Q: The target is the putative two-component-system connector protein YcgZ from Mixta, and the binder is a nanobody. Each chain is numbered sequentially from its first residue.
Target sequence: MMQQQRWTPEAGCKPVQPYAMADSTIPTRQETLGQVVEDILRAGQSVNRKAICSRLLVKLDGAAGTEMETHYHGLLALVLGRE
Starting binder sequence: QVQLQESGGGLEQPGGSLRLSCATSGVTVSDDIMGWYRQAPGKQRELVATFFNERRKYYADFVEGRFTISRDNAKNTVYLQMNGLRPEDTAVYYCHALVEPEDTGDDADYWGQGTQVTVSS

Computed backbone of the complex, before any changes:
């Protein structure tokens, strides 16, 4: 999965916020995965399925008892669904 | 060198039980993501259950509380206890490990040879 990187500083006029726990709006899968990948890159780490799962597991632990549990569980299943 | 070897498959009647075992070497069962997938004829391989870490497991919706994944760290073995078996559970079941060897930046999937589970109707 290789995408040519395209940067436009004014792209993304959408009202998408960084994910926060307690947010009344459940983020899309793309929003959560985008933030996870960004966090991995900022930490100077390689982007791979283990790194993504590790970050999602931290978010899941912080989401115990909330609607976000189902969201993070679904993302973990998506990441591991590859053969 | 990673090796996964499944056992415990067989023929059962509906409502019966089986316990699958996956003996491993070259992985750390407590540290790597370990799990079970299944593949029925003509279908894609699908996730059944996985250990993400010591505290977190995942089960696919179709499991419906019937299967339990467990591990024995001293034996480096992962198990799948399957209860309430249905004909729809008929498939080859594969042990799986997701490992990042040598900090290369790439992870890799490792699979066992599979064990056949057949539930008669």
């Amino acid at each position: 999965m290789m995408q040519q990187q395209r940067w436009t500083p004014e792209a993304g006029c959408k009202p998408v916020q960084p994910y926060a726990m307690a947010d009344s709006t459940i983020p899309t899968r793309q929003e959560t995965l985008g933030q996870v990948v960004e966090d991995i890159l900022r930490a100077g780490q390689s982007v791979n399925r283990k790194a993504i799962c590790s970050r999602l597991l931290v978010k899941l632990d912080g989401a115990a008892g909330t609607e976000m549990e189902t969201h993070y569980h679904g993302l973990l299943a998506l990441v591991l669904g590859r053969e | 060198q990673v090796q996964l070897q499944e056992s415990g498959g067989g023929l059962e009647q509906p409502g019966g039980s089986l316990r699958l075992s996956c003996a491993t070497s070259g992985v750390t069962v407590s540290d790597d993501i370990m799990g079970w997938y299944r593949q029925a004829p003509g279908k894609q391989r699908e996730l059944v259950a996985t250990f993400f870490n010591e505290r977190r497991k995942y089960y696919a919706d179709f499991v419906e509380g019937r299967f339990t994944i467990s591990r024995d760290n001293a034996k480096n073995t992962v198990y799948l206890q399957m209860n309430g078996l249905r004909p729809e559970d008929t498939a080859v079941y594969y042990c799986h490990a997701l490992v990042e060897p040598e900090d290369t930046g790439d992870d890799a999937d490792y699979w066992g040879q599979g064990t056949q589970v057949t539930v008669s109707s």
Nobody has measured binding here: the structures and the effects of every replacement are a prediction model's output. The starting design is the first lead. Trial 1 is Leu98Pro, in the binder's third binding loop. Does it give the target a stronger predicted partner than the current lead?

A: No, a weaker one is predicted, so the lead stays. Leu98 lies against the target's Arg49 and Lys50. With Pro98 the model can't settle on a reliable placement, so no new contacts can be read. Proline is smaller and more rigid, which may cost the loop both cover and shape.

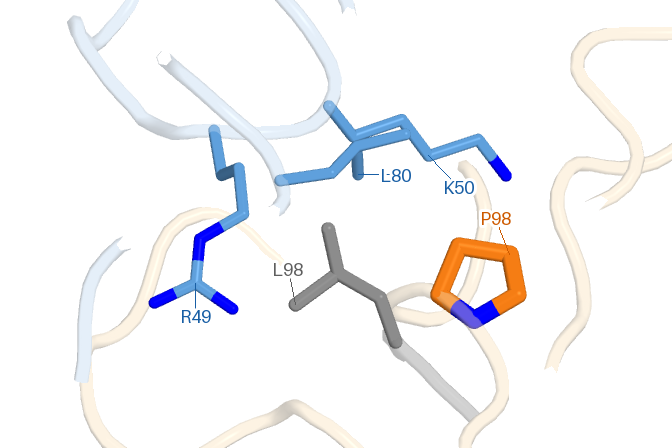
Leu98Pro near target residues Arg49, Lys50 and Leu80, with the old side chain gray, the new one orange and the target's residues blue. Only one of the repeated predictions is pictured each time, with dashes for its possible hydrogen bonds; the description keeps to bonds found in a majority of the models.

Q: Trial 2 pairs Asn53Tyr in the second loop with Gly105Thr in the third. Do they push the predicted affinity up or down?

A: Neither direction, it seems; the lead is kept. Asn53 has only slight contact with the target's Leu57. Tyr53 lies on Lys50 and Leu57 and hydrogen-bonds to Lys50's backbone and to Ser54. Meanwhile, position 105 loses its backbone hydrogen bond to Asn48. The gain and the loss may offset each other, but the pair can't show that.

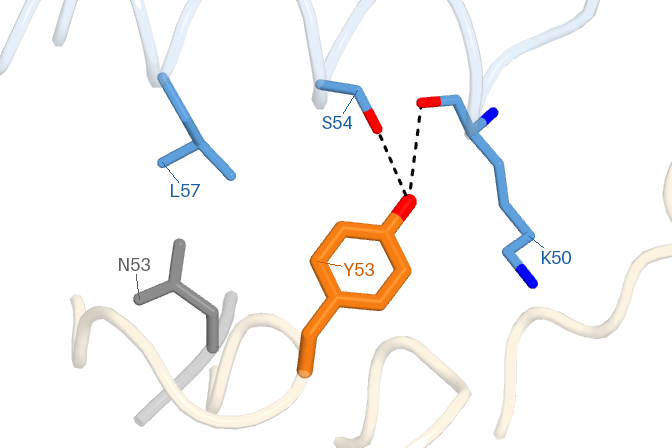
Asn53Tyr beside target residues Lys50, Ser54 and Leu57.

Q: Trial 3 is Arg55Gly, in the second loop. How does the binder then compare with the current lead in predicted binding?

A: It is predicted to bind comparably, and the lead is unchanged. Arg55 forms a salt bridge with the target's Asp61, and Gly55 has no side chain to replace it. Neighboring Arg56 still pairs with Asp61, so one positive charge there may be enough. The backbone of the binder's Asp31 also gains a hydrogen bond to Lys50.

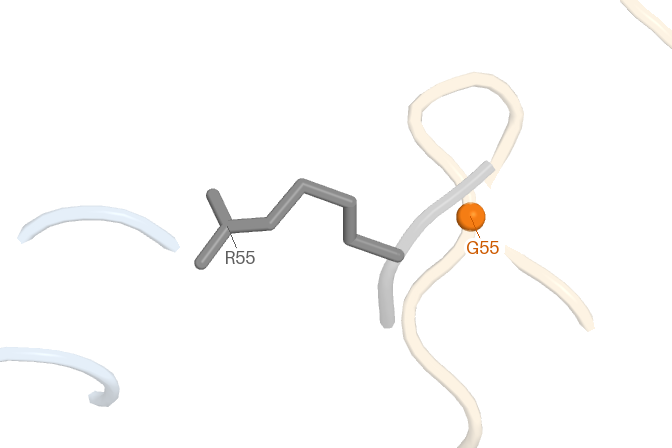
Arg55Gly, with the old binder laid onto the new pose and no target residue close enough to be drawn.

Q: Trial 4 combines Val99Thr and Asp107Glu, both in the third loop. The bar is a binder at least as good as the current lead. Does this one clear it?

A: Yes, it is predicted to match the lead, which is retained. Val99 contributes little, and Thr99 has no lasting contact. Glu107 keeps Asp107's salt bridge with the target's Arg49 and the hydrogen bond to that residue's backbone, but gives up contacts with Asn48 and Lys50. Keeping the negative charge probably preserves most of what matters at 107.

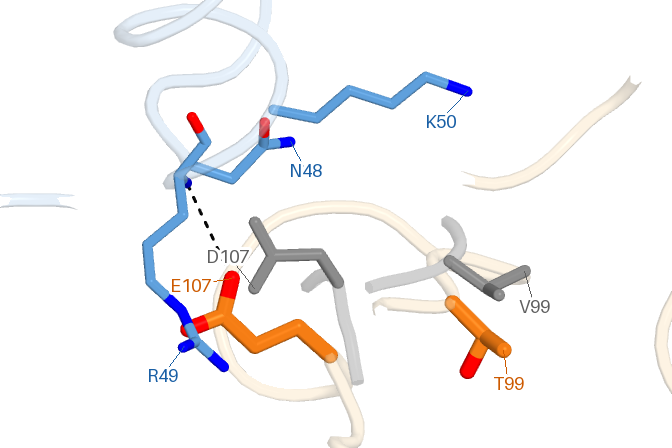
Val99Thr and Asp107Glu near target residues Asn48, Arg49 and Lys50.

Q: Trial 5 is Arg56Lys, in the second loop. Is the result a stronger predicted partner than the current lead?

A: No, an equivalent one is predicted, and the lead stands. Lys56 does what Arg56 did: it lies along the target's Leu57 and forms a salt bridge with Asp61. Both side chains are long and positively charged, which likely explains the tie. Asp31's backbone again picks up a hydrogen bond to Lys50, without visible benefit.

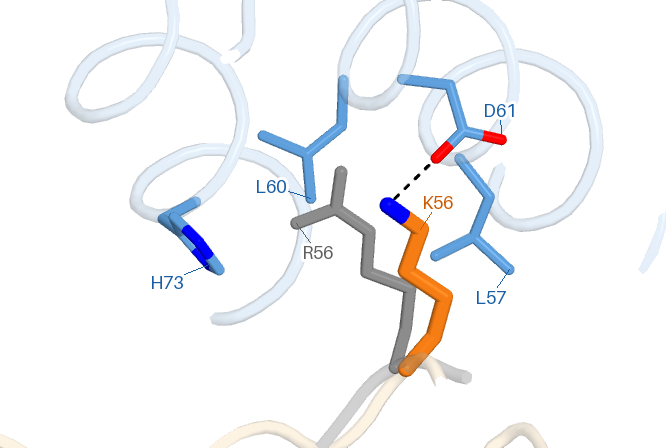
Arg56Lys among target residues Leu57, Leu60, Asp61 and His73.

Q: Trial 6 joins Phe52Val in the second loop to Glu100Gln in the third. Is the predicted affinity pushed up or down?

A: Down, so neither replacement is carried forward. Phe52 sits in a greasy patch of the target formed by Cys53, Leu57, Leu76 and Leu80, while Glu100 hydrogen-bonds to Asn48. The new placement is too uncertain to read. Valine is smaller and would fill less of the patch, but the pair doesn't show which replacement does the harm.

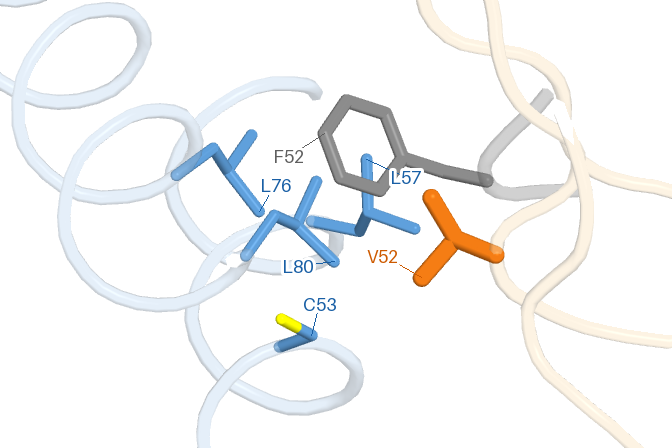
Phe52Val at target residues Cys53, Leu57, Leu76 and Leu80.

Q: Trial 7 brings Asp32Tyr in the first loop and Asp109Pro in the third. How does it compare with the current lead in predicted binding?

A: It is predicted to bind worse, and the lead remains. Asp32 pairs with the target's Lys50, and Asp109 with Arg49. Neither tyrosine nor proline carries a charge to keep those salt bridges, a plausible reason for the drop. The model offers no dependable pose, and the two effects can't be separated.

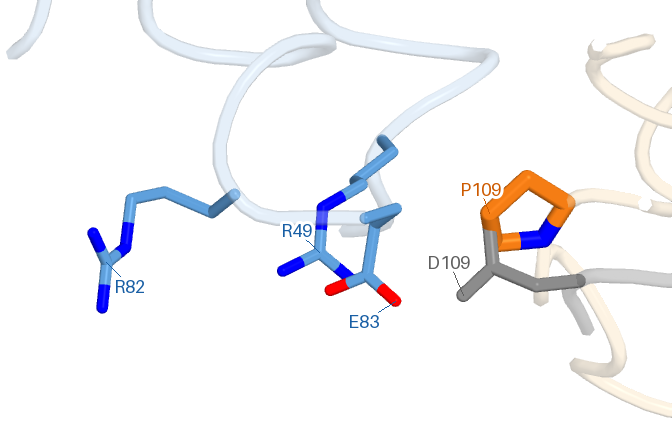
Asp109Pro near target residues Arg49, Arg82 and Glu83.

Q: Trial 8 returns to position 98 with Leu98Gln. Does it clear the bar of being at least as good as the current lead?

A: No, it is predicted to fall short, and the lead keeps Leu98. Glutamine is close to leucine in size but polar, so greasy cover over the target's Arg49 and Lys50 may be what is missed. With no trustworthy pose, that remains a guess.

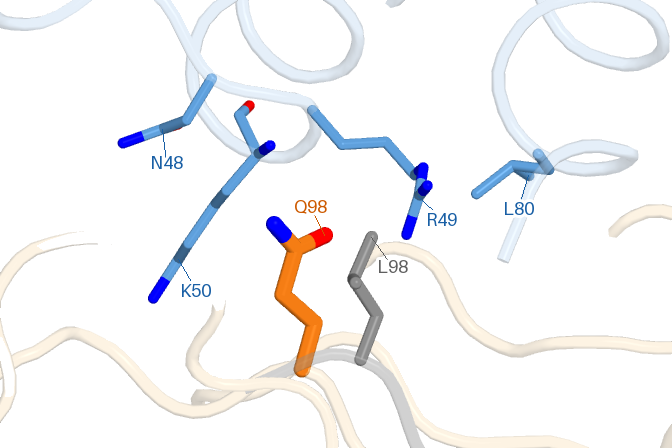
Leu98Gln near target residues Asn48, Arg49, Lys50 and Leu80.

Q: Trial 9 combines Thr28Leu in the first loop with Ala108Tyr in the third. Do they make a stronger predicted partner than the current lead?

A: Yes, a stronger one is predicted, and both replacements enter the lead. The contacts don't explain why. Position 28 touches nothing on the target before or after, and position 108 only grazes Arg49 either way. Asp31's backbone gains its hydrogen bond to Lys50, but that bond also appeared in trials that brought no gain.

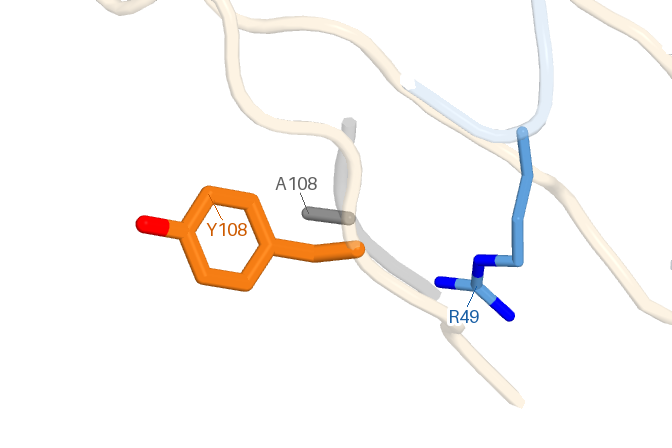
Ala108Tyr beside target residue Arg49.

Q: Trial 10 builds on that with Asp31Glu in the first loop and Arg56His in the second. Predicted affinity up or down?

A: Up, and both are carried forward. Glu31 keeps the backbone hydrogen bond to the target's Lys50. His56 swaps Arg56's salt bridge with Asp61 for a hydrogen bond and reaches Leu60 as well as Leu57. An aromatic ring that can also hydrogen-bond plausibly suits this mix of leucines and acid, though the credit can't be divided.

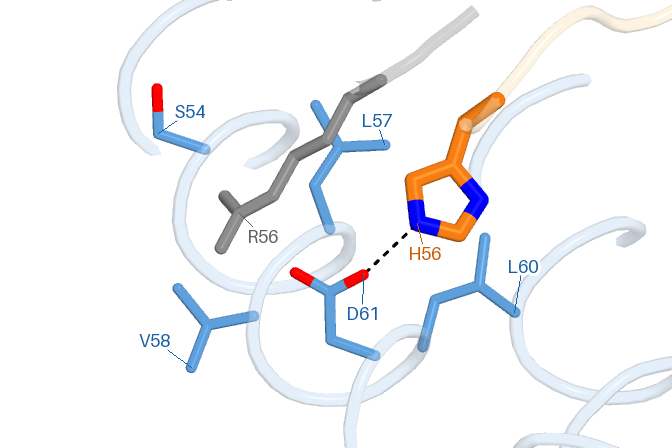
Arg56His among target residues Ser54, Leu57, Val58, Leu60 and Asp61.

Q: Trial 11 is His56Arg with Tyr108Ala, putting the starting residues back at both positions. How does it compare with the current lead in predicted binding?

A: It is predicted to bind worse, so His56 and Tyr108 stay. Arg56 actually gains partners: salt bridges with the target's Asp61 and Glu69 and a hydrogen bond to Leu60's backbone. However, Arg55 loses its own bridge to Asp61, perhaps because two arginines compete for one acid. Position 108 still only brushes Arg49.

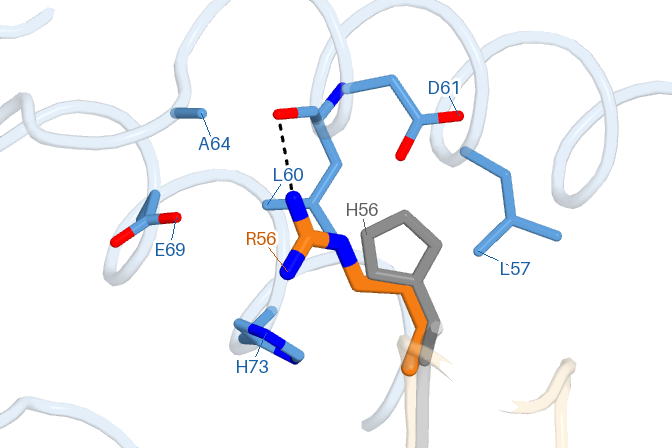
His56Arg among target residues Leu57, Leu60, Asp61, Ala64, Glu69 and His73.

Q: Trial 12 enlarges two second-loop residues, with Thr50Phe and Phe52Trp. Does it at least equal the current lead?

A: No, it is predicted to fall short, and the lead is untouched. Phe50 spreads from the target's Leu80 to Leu57 and Leu76 as well, while Trp52 shifts to Lys50, Ser54 and Leu57. His56 loses Leu60 and its hydrogen bond to Asp61. Two bulkier rings may crowd the patch and displace good neighbors.

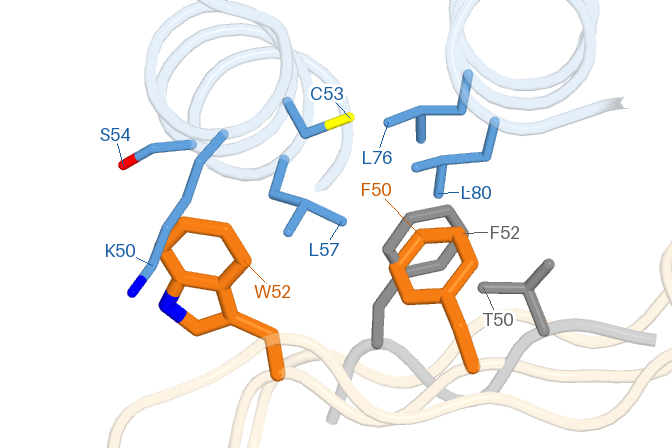
Thr50Phe and Phe52Trp among target residues Lys50, Cys53, Ser54, Leu57, Leu76 and Leu80.

Q: Trial 13 has His56Arg again, now with Tyr58Val, also in the second loop. Is this a stronger predicted partner than the current lead?

A: No, a weaker one is predicted, and the lead holds. Arg56 regains the salt bridge with Asp61 and still touches Leu57 and Leu60. Val58 leaves the target's Ala77 for His73. Valine is much smaller than tyrosine and may cover less, but either replacement could be responsible.

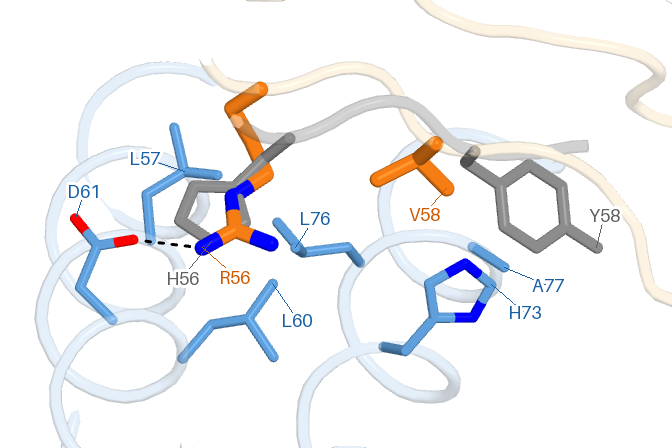
His56Arg and Tyr58Val among target residues Leu57, Leu60, Asp61, His73, Leu76 and Ala77.

Q: Trial 14 is Asp107Ile, alone. Which way does the predicted affinity go?

A: Down, so Asp107 stays. Asp107 forms a salt bridge with the target's Arg49 and hydrogen-bonds to the backbones of Arg49 and Lys50. Ile107 keeps only a contact with Asn48. An uncharged, greasy side chain can't make those polar bonds, the likely reason for the loss.

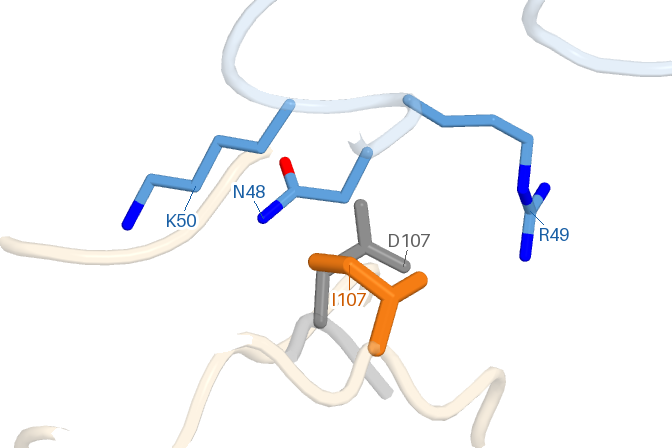
Asp107Ile near target residues Asn48, Arg49 and Lys50.

Q: Trial 15 pairs Phe52Gly with Tyr108Phe. How does the binder compare with the current lead in predicted binding?

A: It is predicted to bind worse, and neither is kept. Gly52 has no side chain to fill the patch and only grazes the target's Leu57. Arg55 also loses its bridge to Asp61. Phe108 touches Arg49 as faintly as Tyr108 did, so the emptied patch is the likelier cause, though not an isolated one.

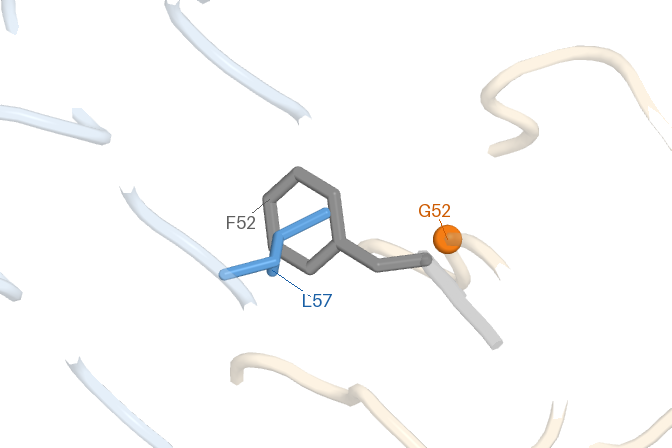
Phe52Gly beside target residue Leu57, with the old binder laid onto the new pose.

Q: Trial 16 is Leu98Glu. Since Arg49 and Lys50 are positive, does it clear the bar set by the current lead?

A: No, it is predicted to fall far short, and Leu98 remains. Opposite charges should attract, yet the model finds no reliable pose, so the contacts can't explain the size of the drop. Losing leucine's greasy surface is one possible reason.

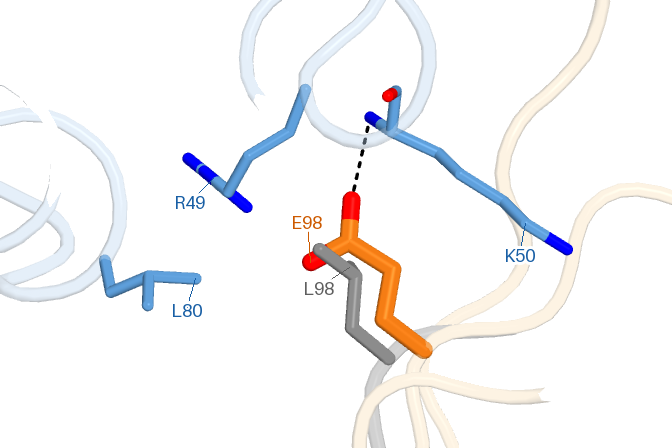
Leu98Glu near target residues Arg49, Lys50 and Leu80.

Q: Trial 17 is Asp107Arg. Does it give a stronger predicted partner than the current lead?

A: No, a weaker one is predicted, and the lead is unaltered. Arg107 makes no lasting contact with the target, and Gly105's backbone loses its hydrogen bond to Asn48. A positive side chain facing Arg49 and Lys50 is probably repelled.

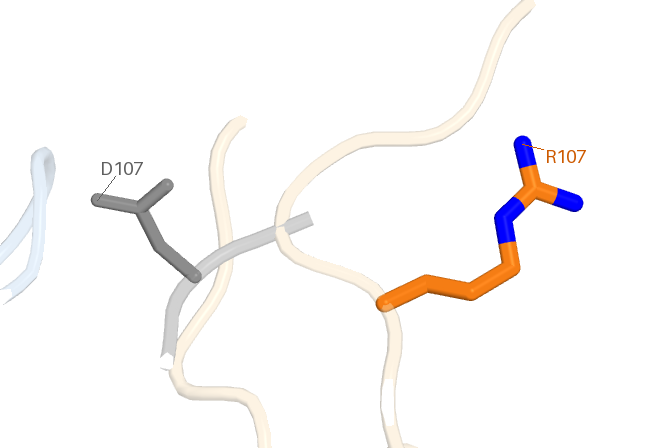
Asp107Arg, with the old binder laid onto the new pose and no target residue close enough to be drawn.

Q: Trial 18 is Tyr58Met, alone. Predicted affinity up or down?

A: Up, and Met58 joins the lead. Tyr58 touches the target's Ala77, while Met58 reaches both Leu76 and Ala77. A flexible, greasy side chain seems to suit this surface. The binder's Ile33 also gains contact with Lys50.

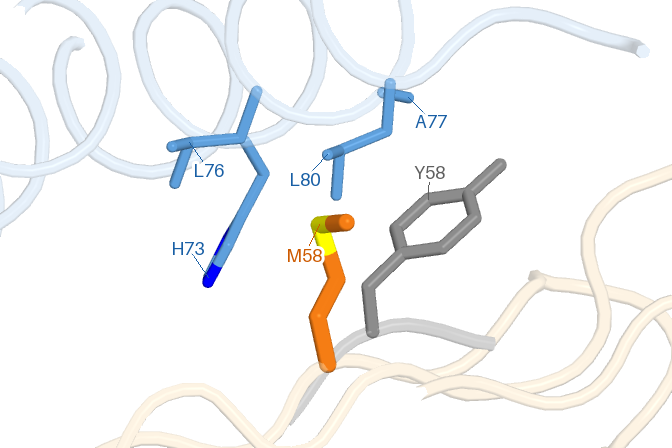
Tyr58Met among target residues His73, Leu76, Ala77 and Leu80.

Q: Which design is the best overall, and how does it compare with the start?

A: The lead after Tyr58Met, predicted to be far better than the start, with moderate confidence in its interface. It carries Thr28Leu, Asp31Glu, Arg56His, Tyr58Met and Ala108Tyr.
Final binder sequence: QVQLQESGGGLEQPGGSLRLSCATSGVLVSEDIMGWYRQAPGKQRELVATFFNERHKMYADFVEGRFTISRDNAKNTVYLQMNGLRPEDTAVYYCHALVEPEDTGDDYDYWGQGTQVTVSS

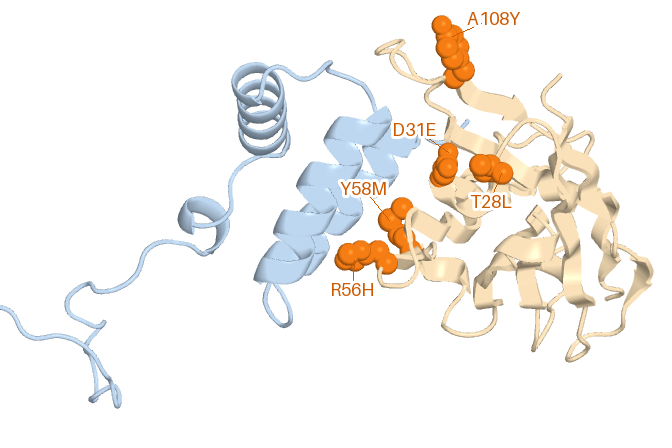
The whole final complex, with the target pale blue, the binder pale orange and the side chains that differ from the start as orange spheres.

Q: What does this target want from a binder?

A: The predictions favor greasy side chains over its leucine-rich helices and negative ones facing Arg49 and Lys50. At 98, keep leucine: proline, glutamine and glutamate each do worse alone. At 107, keep a negative charge: aspartate is best supported, glutamate holds level in a pair, and isoleucine and arginine each fail alone. Asp32 and Asp109 look useful for the same reason, though they were only tested together.

At 52, phenylalanine is favored over valine, glycine and tryptophan, always with a second replacement present. At 58, methionine beats tyrosine on its own. At 56, histidine looks better than arginine, but never in isolation; lysine merely equals arginine. Arg55 seemed dispensable in the starting design. The benefit of Thr28Leu with Ala108Tyr remains unexplained.

Avoid positive or greasy residues at 107, polar ones at 98, and adding bulk at 50 and 52 together. Nor should contacts simply be tallied: Arg56 gained partners in a design predicted to be weaker.